Target, competence protein ComFB from Actinomycetes (possibly one domain of it): MESADYLKRIDSLENEVASLKDVLLTLVGCVQYSADKPYDAYLCRMFLSNTERVNLTLILGGITTRLKGEKHSAKPKAPLADNASLMAAYDDEPMSVPEAIDLLSQVVGSANAAGVLTAFNQQYQNGLEFG
Binder, a 79-residue minibinder, as it stands at the start: SAEEKVEEVFRRNRPLADFYSPSLQRKIRELFLEAVRELGASEDELAWALFDLVASSSDSDEIDEAFRRFREEVRERRR

Co-folded model of the target and the binder:
């Protein structure tokens, strides 16, 4: 049956994709402590779409500006303004570390929020100090 | 100078610039220089342009189109 053949091919492709993800995670294990590109290394295991990666990076940029007490050079316009988490990152008020973690938890989940912020700041900023 | 202004925008916004290849970054620098020299574009205006480019444009043709709209916006602001 032609349908049964397609289902076997889909299953085989899904197994192949899973195997490729396992190889990628192994490679991430080899490079995950990169001194030069820790943010890029962190992203390799998250499997984000290009749109999600752009949005996350813009959100981290906005958060970092607010954590430093600086003013934003630019703010999102349509269609990016439809993303509530992105707009929240570009409010004008200073942001505390707990607020940053809360926002990032909504974007990447609580398991990734602190790690991705740390990795971003290591790659693009000097590290943030807590008090 | 115009060159210093453009490089300051790139330095302050390196995570955004890093979405583009070196070839596309050079293209964007040249377009930004033209906007500063011909239209007096400010650092804030260039930062807005870079933000919008990253959000909307992934190749040379899309960058040209987005920058054409940016130049029109700057011109209208100067009227």
């Amino acid at each position: 049956m032609e349908s049964a053949d397609y289902l076997k091919r889909i299953d085989s492709l899904e197994n192949e994709v899973a195997s490729l993800k396992d190889v990628l995670l192994t490679l991430v294990g080899c490079v995950q402590y990169s001194a030069d590109k820790p943010y890029d290394a962190y992203l390799c295991r998250m499997f984000l779409s290009n749109t999600e990666r752009v949005n996350l990076t813009l959100i981290l940029g906005g958060i970092t500006t607010r954590l430093k007490g600086e003013k934003h050079s630019a703010k999102p316009k349509a269609p990016l303004a439809d993303n509530a988490s992105l707009m929240a990152a570009y409010d004008d008020e200073p942001m505390s570390v707990p607020e940053a973690i809360d926002l990032l938890s909504q974007v990447v989940g609580s398991a990734n929020a602190a790690g991705v912020l740390t990795a971003f700041n290591q790659q693009y900023q000097n590290g943030l100090e807590f008090g | 100078s115009a060159e210093e202004k453009v490089e300051e925008v790139f330095r302050r916004n390196r995570p955004l610039a890093d979405f583009y290849s070196p070839s596309l970054q050079r293209k964007i620098r040249e377009l930004f220089l033209e906007a500063v020299r011909e239209l007096g574009a400010s650092e804030d205006e260039l930062a807005w342009a870079l933000f919008d480019l990253v959000a909307s444009s992934s190749d040379s043709d899309e960058i040209d189109e987005a920058f054409r709209r940016f130049r029109e916006e700057v011109r209208e602001r100067r009227r």

The site on the target has two parts. One is helical and mostly nonpolar or aromatic: Val54, Leu58, Leu80, Tyr90, Phe120 and Tyr124, with Arg53 and Thr57 among them. The other is a loop running Ser73, Ala74, Lys75, Pro76, Lys77, which brings two positive charges close together. A binder here has to cover greasy side chains and also answer those lysines. The starting binder has no contact with the site that is modelled as steady.

Structures and binding outcomes alike are computed here, not measured, and real molecules may behave differently. Each variant is compared with the reference, the best design so far, which at first is the starting binder.

The first variant is D52Y, on the binder's helix 3. Asp52 makes no steady contact with the target, and the edit exchanges a small acid for a large aromatic ring. Binding-wise, the D52Y variant is predicted to be unchanged, and the reference stays as it is. Tyr52 finds no steady partner either, although the binder's pose shifts. An aromatic ring probably adds little where it has no dependable surface to cover.

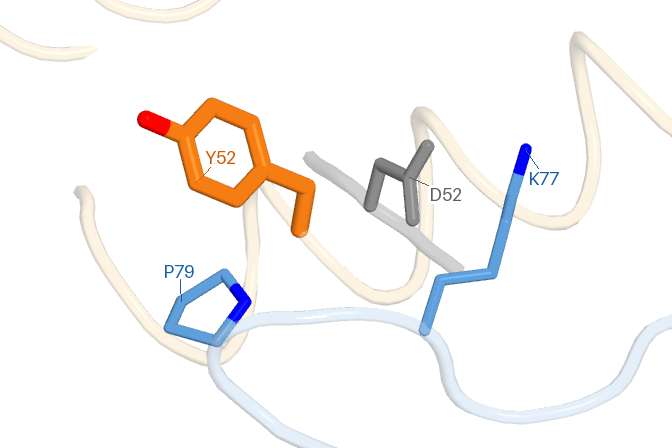
Close-up of D52Y, with the old side chain in gray, the new one in orange and the target's Lys77 and Pro79 in blue. Here and below, any dashes link polar atoms that lie close in one sampled model; the text follows the consensus of the predictions, so the two can differ.

F51A+A55L moves bulk from one helix 3 position to another. In the reference, the binder's Phe51 has only a slight contact with the target's Leu58, and Ala55 a slight one with Leu80. Computed F51A+A55L vs. the reference: flat for binding, so neither edit is kept. Ala51 still grazes Leu58, while Leu55 now packs against Pro76 and Tyr90 in a shifted pose. The new nonpolar contact may be offset by something else, but the pair cannot show what each edit does alone.

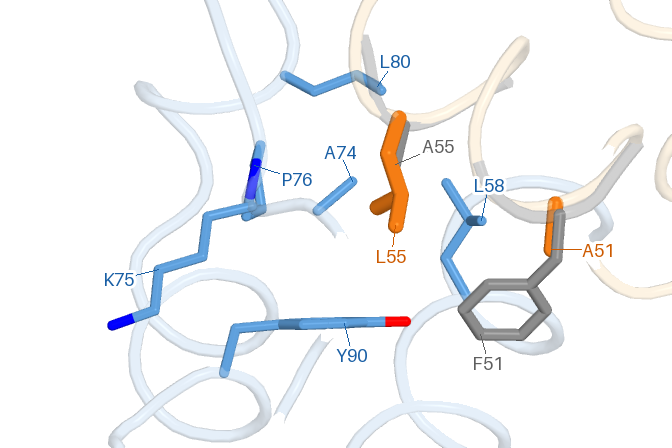
Close-up of F51A+A55L, the old binder laid onto the new pose, with the target's Leu58, Ala74, Lys75, Pro76, Leu80 and Tyr90.

A47G removes a methyl group from helix 3, at a residue with no steady contact in the reference. The A47G variant's affinity for the target is estimated to be close to that of the reference, which is retained. Gly47 touches nothing steadily. The pose shifts, and elsewhere the binder's Arg11 packs on the target's Lys37, an approach of like charges, while the backbone of Arg12 hydrogen-bonds to Gln123. A gain and a liability arriving together could explain the small net change.

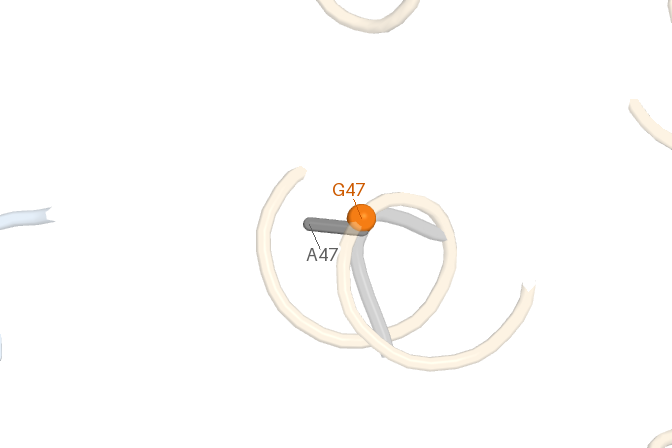
Close-up of A47G, the old binder laid onto the new pose, with no target residue close enough to be drawn.

The binder is changed by F19L+R77E, one edit on helix 1 and one on helix 4. Neither Phe19 nor Arg77 has a steady contact in the reference. What follows for binding is a predicted enhancement, and both edits are carried forward. The pose shifts, and Leu19 now packs against the target's Arg53, Val54 and Thr57, whereas Glu77 has no steady contact. A flexible aliphatic side chain suits this mixed surface, which makes Leu19 the more visible change, but the two edits are not separated.

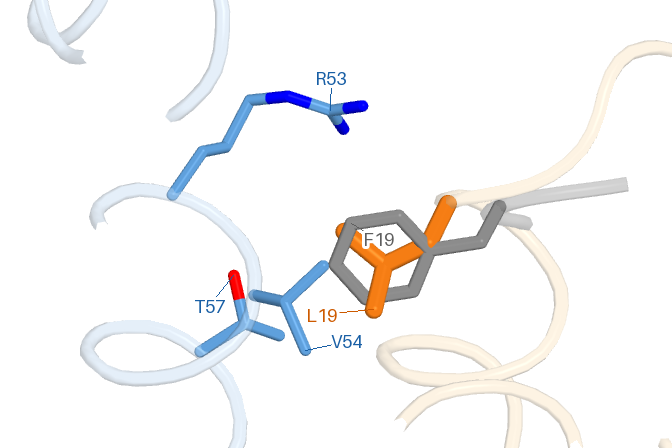
Close-up of F19L, with the target's Arg53, Val54 and Thr57.

A47E returns to helix 3, where Ala47 in the new reference only grazes the target's Ser73 and Ala74. Binding with A47E is predicted to improve, and Glu47 joins the reference. It hydrogen-bonds to Ser73 and packs on Ala74. Nearby, the binder's Val54 gains packing on the target's own Val54 and on Leu58, while the binder's Phe51 gives up Ala74. The likely reason is that a longer, polar, negatively charged side chain suits a loop that offers a serine and two lysines.

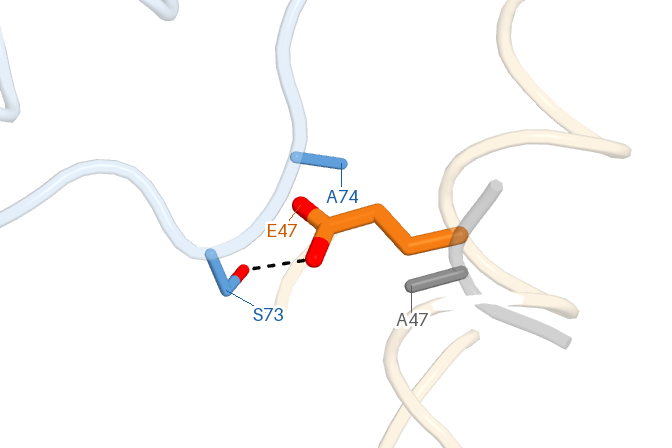
Close-up of A47E, with the target's Ser73 and Ala74.

V54I adds one carbon to a nonpolar side chain on helix 3. The binder's Val54 packs on the target's Val54 and Leu58. With V54I, the modelled association of this binder with the target seems to deteriorate, and valine is kept. Ile54 still packs on the target's Val54 but no longer on Leu58, while the binder's Trp48 picks up Ala74. The extra bulk may be hard to accommodate here, even though the chemistry is nearly the same.

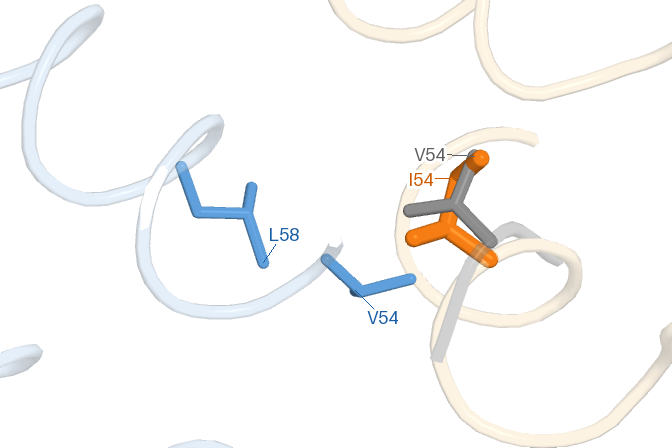
Close-up of V54I, with the target's Val54 and Leu58.

D44E+W48E changes two helix 3 residues facing the loop. Asp44 lies at the edge of the contact, grazing Ser73 and Ala74, and Trp48 packs on the target's Lys77. Binding-wise, the D44E+W48E variant is predicted to be improved, and by a large margin, so both edits enter the reference. Glu44 grazes the same two residues as before. Glu48 still packs on Lys77 and also forms a salt bridge with it. Phe51 regains Ala74, and the binder's Val54 loses Leu58. Pairing an acid with a lysine is the clearest new chemistry, though the share due to D44E remains unknown.

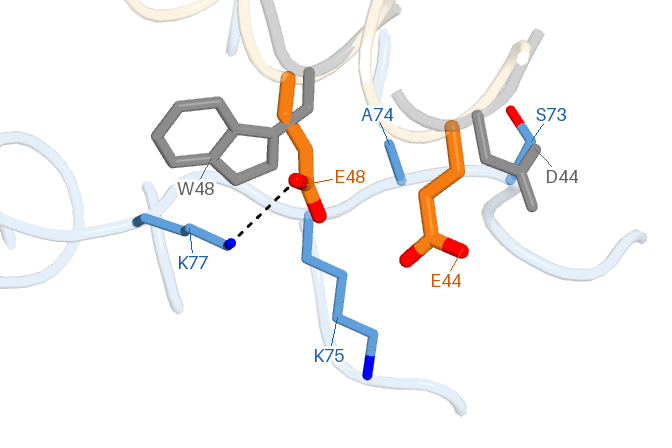
Close-up of D44E+W48E, with the target's Ser73, Ala74, Lys75 and Lys77.

E47K reverses the charge at position 47, where Glu47 hydrogen-bonds to Ser73 and packs on Ala74. Computed E47K vs. the reference: strongly negative for binding, and the glutamate stays. Yet Lys47 keeps the hydrogen bond and packs on both Ser73 and Ala74; the only contact lost is that of the binder's Leu16 with Thr57. Counting contacts therefore does not account for the size of the drop. Charge may: the new lysine sits on a loop that already carries Lys75 and Lys77.

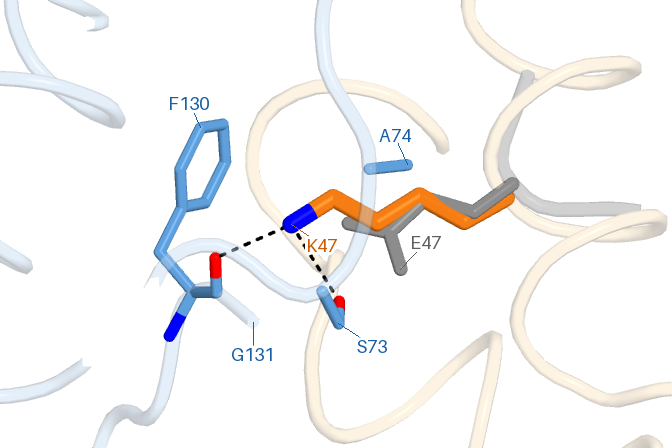
Close-up of E47K, with the target's Ser73, Ala74, Phe130 and Gly131.

L16V+S23E pairs a trimmed side chain on helix 1 with a new acid on helix 2. Leu16 packs on the target's Thr57 and Leu58, while Ser23 has no steady contact. The L16V+S23E variant's affinity for the target is estimated to be close to that of the reference, which does not change. Val16 keeps Leu58 and lets go of Thr57, and Glu23 meets nothing steadily. The retained nonpolar contact with Leu58 may be enough at position 16.

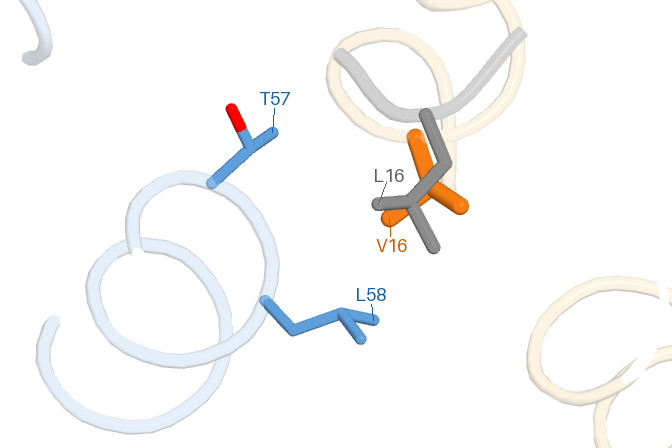
Close-up of L16V, with the target's Thr57 and Leu58.

The binder is changed by R12H+E44Q. Arg12, on helix 1, grazes the target's Ser73; Glu44 grazes Ser73 and Ala74. What follows for binding is a predicted impairment, and neither edit is adopted. This happens even though His12 gains a hydrogen bond to Ser73. Gln44 grazes only Ser73, and Leu16 loses Thr57. Removing a negative charge near the lysine-bearing loop is a plausible cause, but the pair leaves the blame undivided.

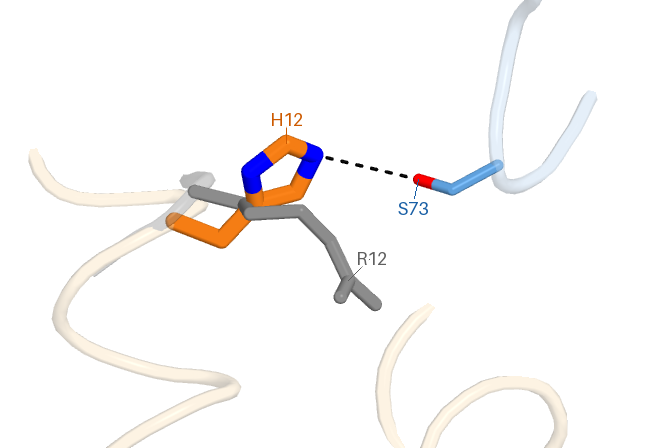
Close-up of R12H, with the target's Ser73.

L16V is also tried by itself, against the same Leu16 contacts with Thr57 and Leu58. Binding with L16V is predicted to hold, and leucine remains in the reference. Val16 again packs on Leu58 alone. Since the variant with S23E added is also flat, Glu23 seems to matter little. Both side chains are nonpolar, and either appears able to cover Leu58 adequately.

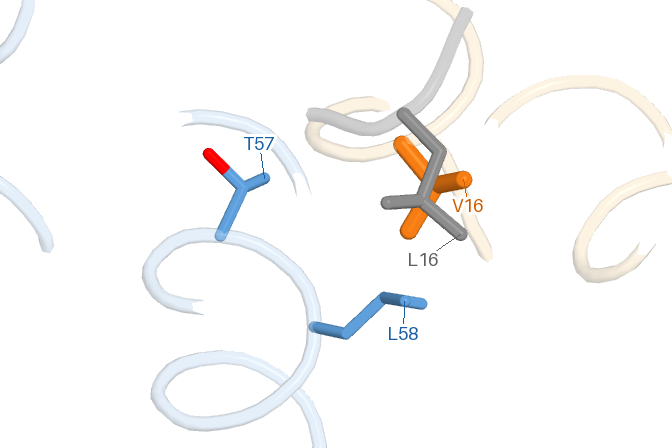
Close-up of L16V as a single edit, with the target's Thr57 and Leu58.

L16V+V54A shortens two nonpolar side chains at once. Leu16 packs on Thr57 and Leu58, and the binder's Val54 on the target's Val54. With L16V+V54A, the modelled association of this binder with the target seems to deteriorate badly, and both original residues are kept. Val16 holds Leu58, but Ala54 only grazes the target's Val54; Glu47 also loses its packing on Ala74, and Phe51 its packing on Lys75. Because L16V alone is flat, the loss points to V54A, probably because alanine is too small to fill the contact.

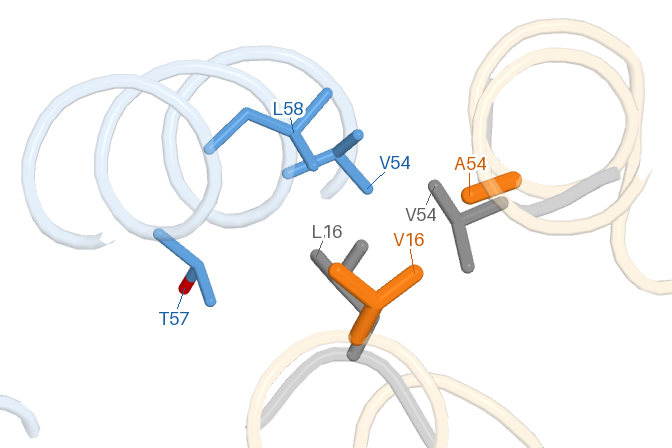
Close-up of L16V+V54A, with the target's Val54, Thr57 and Leu58.

L31K+F51Q places a charge on helix 2 and a polar side chain in the middle of helix 3. Leu31 has no steady contact, whereas Phe51 packs on the target's Leu58, Ala74, Lys75, Pro76 and Tyr90. Binding-wise, the L31K+F51Q variant is predicted to be impaired, and the reference stands. Gln51 retains only Ala74 and Pro76. Leu16 loses Thr57, Glu47 loses its packing on Ala74, and Lys31 touches nothing steadily. A polar amide is a poor replacement for an aromatic ring on such a nonpolar surface, although L31K may contribute.

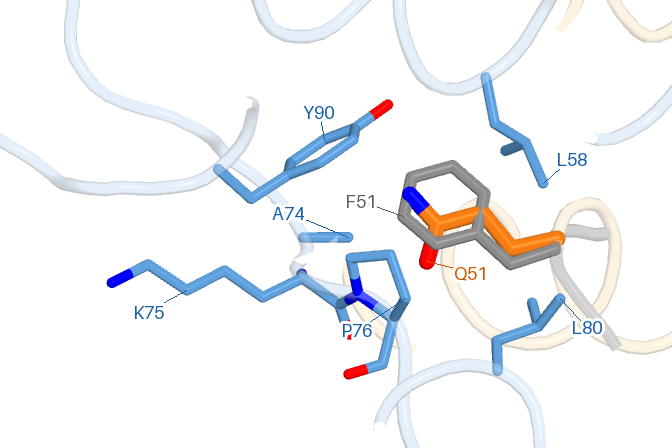
Close-up of F51Q, with the target's Leu58, Ala74, Lys75, Pro76, Leu80 and Tyr90.

E47I+A55M makes two helix 3 positions more greasy. Glu47 hydrogen-bonds to Ser73 and packs on Ala74, and Ala55 packs on Leu80. Computed E47I+A55M vs. the reference: negative for binding, so neither edit is carried forward. Ile47 merely grazes Ser73 and Ala74. Met55 exchanges Leu80 for Leu58 and Pro76, while Glu48 loses both its packing on Lys77 and its salt bridge. Isoleucine cannot replace the charge or hydrogen bonding of glutamate, which probably costs more than methionine returns, but the edits are not isolated.

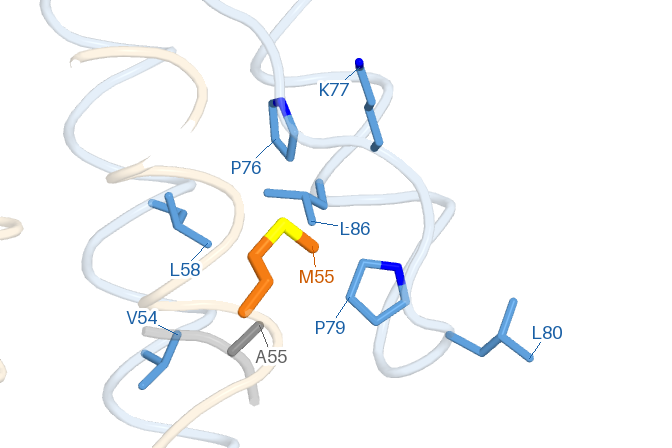
Close-up of A55M, with the target's Val54, Leu58, Pro76, Lys77, Pro79, Leu80 and Leu86.

D18K+E47R turns two acids into bases. Asp18, on helix 1, hydrogen-bonds to the target's Tyr124, and Glu47 makes its usual contacts with Ser73 and Ala74. The D18K+E47R variant's affinity for the target is estimated to be far lower than that of the reference, which keeps both acids. The model no longer settles on a reliable placement for the binder, so no new contacts can be read. Added positive charge near the target's lysines is a likely contributor, in line with E47K; the part played by D18K cannot be told.

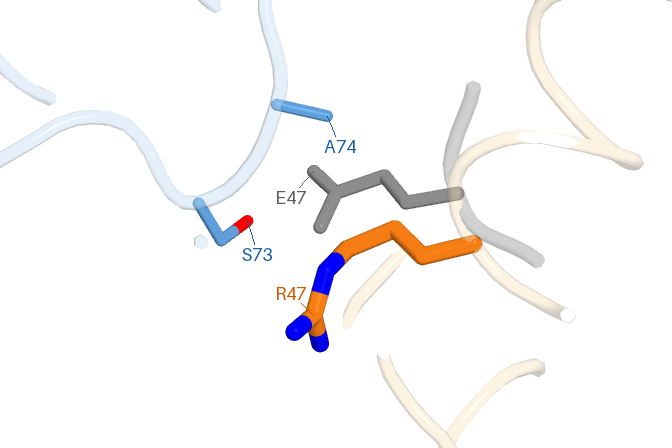
Close-up of E47R, with the target's Ser73 and Ala74.

The binder is changed by R14H+E44H. Arg14, on helix 1, packs on the target's Tyr124, and Glu44 grazes Ser73 and Ala74. What follows for binding is a large predicted impairment, and the reference is unchanged. His14 still packs on Tyr124, His44 grazes only Ser73, and the binder's Val54 even gains Leu58. These contacts do not explain so large a drop. Losing the acid at position 44 is one possible factor, as with E44Q, but here too a second edit is present.

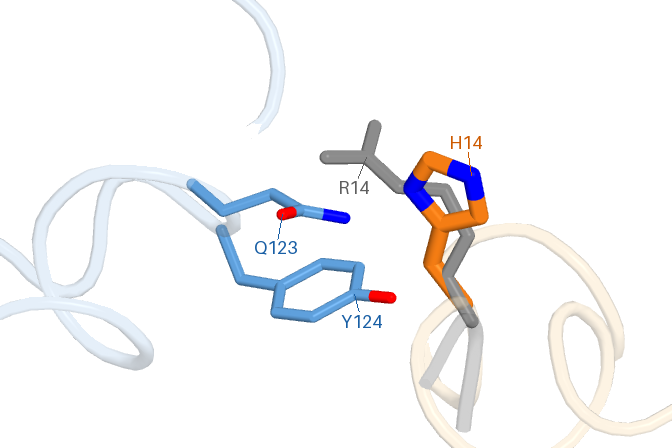
Close-up of R14H, with the target's Gln123 and Tyr124.

The best design overall is therefore the one reached with D44E+W48E. It differs from the starting binder by F19L, A47E, D44E, W48E and R77E, and is predicted to bind far better: SAEEKVEEVFRRNRPLADLYSPSLQRKIRELFLEAVRELGASEEELEEALFDLVASSSDSDEIDEAFRRFREEVREERR

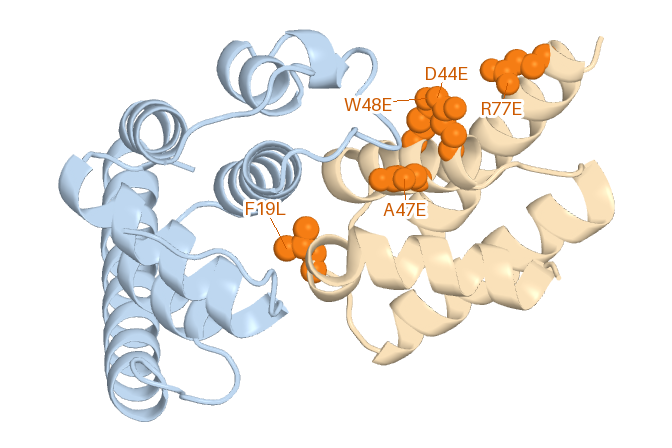
The whole final complex, with the target in pale blue, the binder in pale orange and the side chains that differ from the start as orange spheres.

What this target wants, as far as the predictions go, is a binder that is acidic toward the loop and nonpolar toward the helices. On helix 3, position 47 favors glutamate. Lysine there is strongly unfavorable by itself, and arginine and isoleucine appear only in losing pairs. Position 48 favors glutamate opposite Lys77, and position 44 also seems to prefer it, though every edit at these two positions came with a partner.

The nonpolar contacts are selective about size. The binder's Val54 is best left as valine, since isoleucine is predicted to be worse and alanine, judged against the neutral L16V, much worse. Position 16 is more tolerant: leucine and valine perform alike. Phe51 covers the most target residues in the final model, and glutamine looks like a poor substitute. Alanine was neutral there only in an early pose where Phe51 hardly engaged the target, and alongside A55L. Leu19 suits the surface around Arg53 and Val54, with its benefit shared with R77E. At position 55, small alanine is sufficient, and larger residues have shown no advantage in the pairs tried.

On helix 1, Arg14, Pro15 and Asp18 meet the aromatic patch of Phe120 and Tyr124. Keeping them is the cautious choice, although Pro15 was never varied and the other two were changed only in pairs. The predictions favor avoiding added positive charge beside Lys75 and Lys77, loss of the acids facing that loop, and polar replacements in the nonpolar center. They also caution against judging an edit by its contacts alone: E47K keeps its hydrogen bond and is still expected to bind far worse.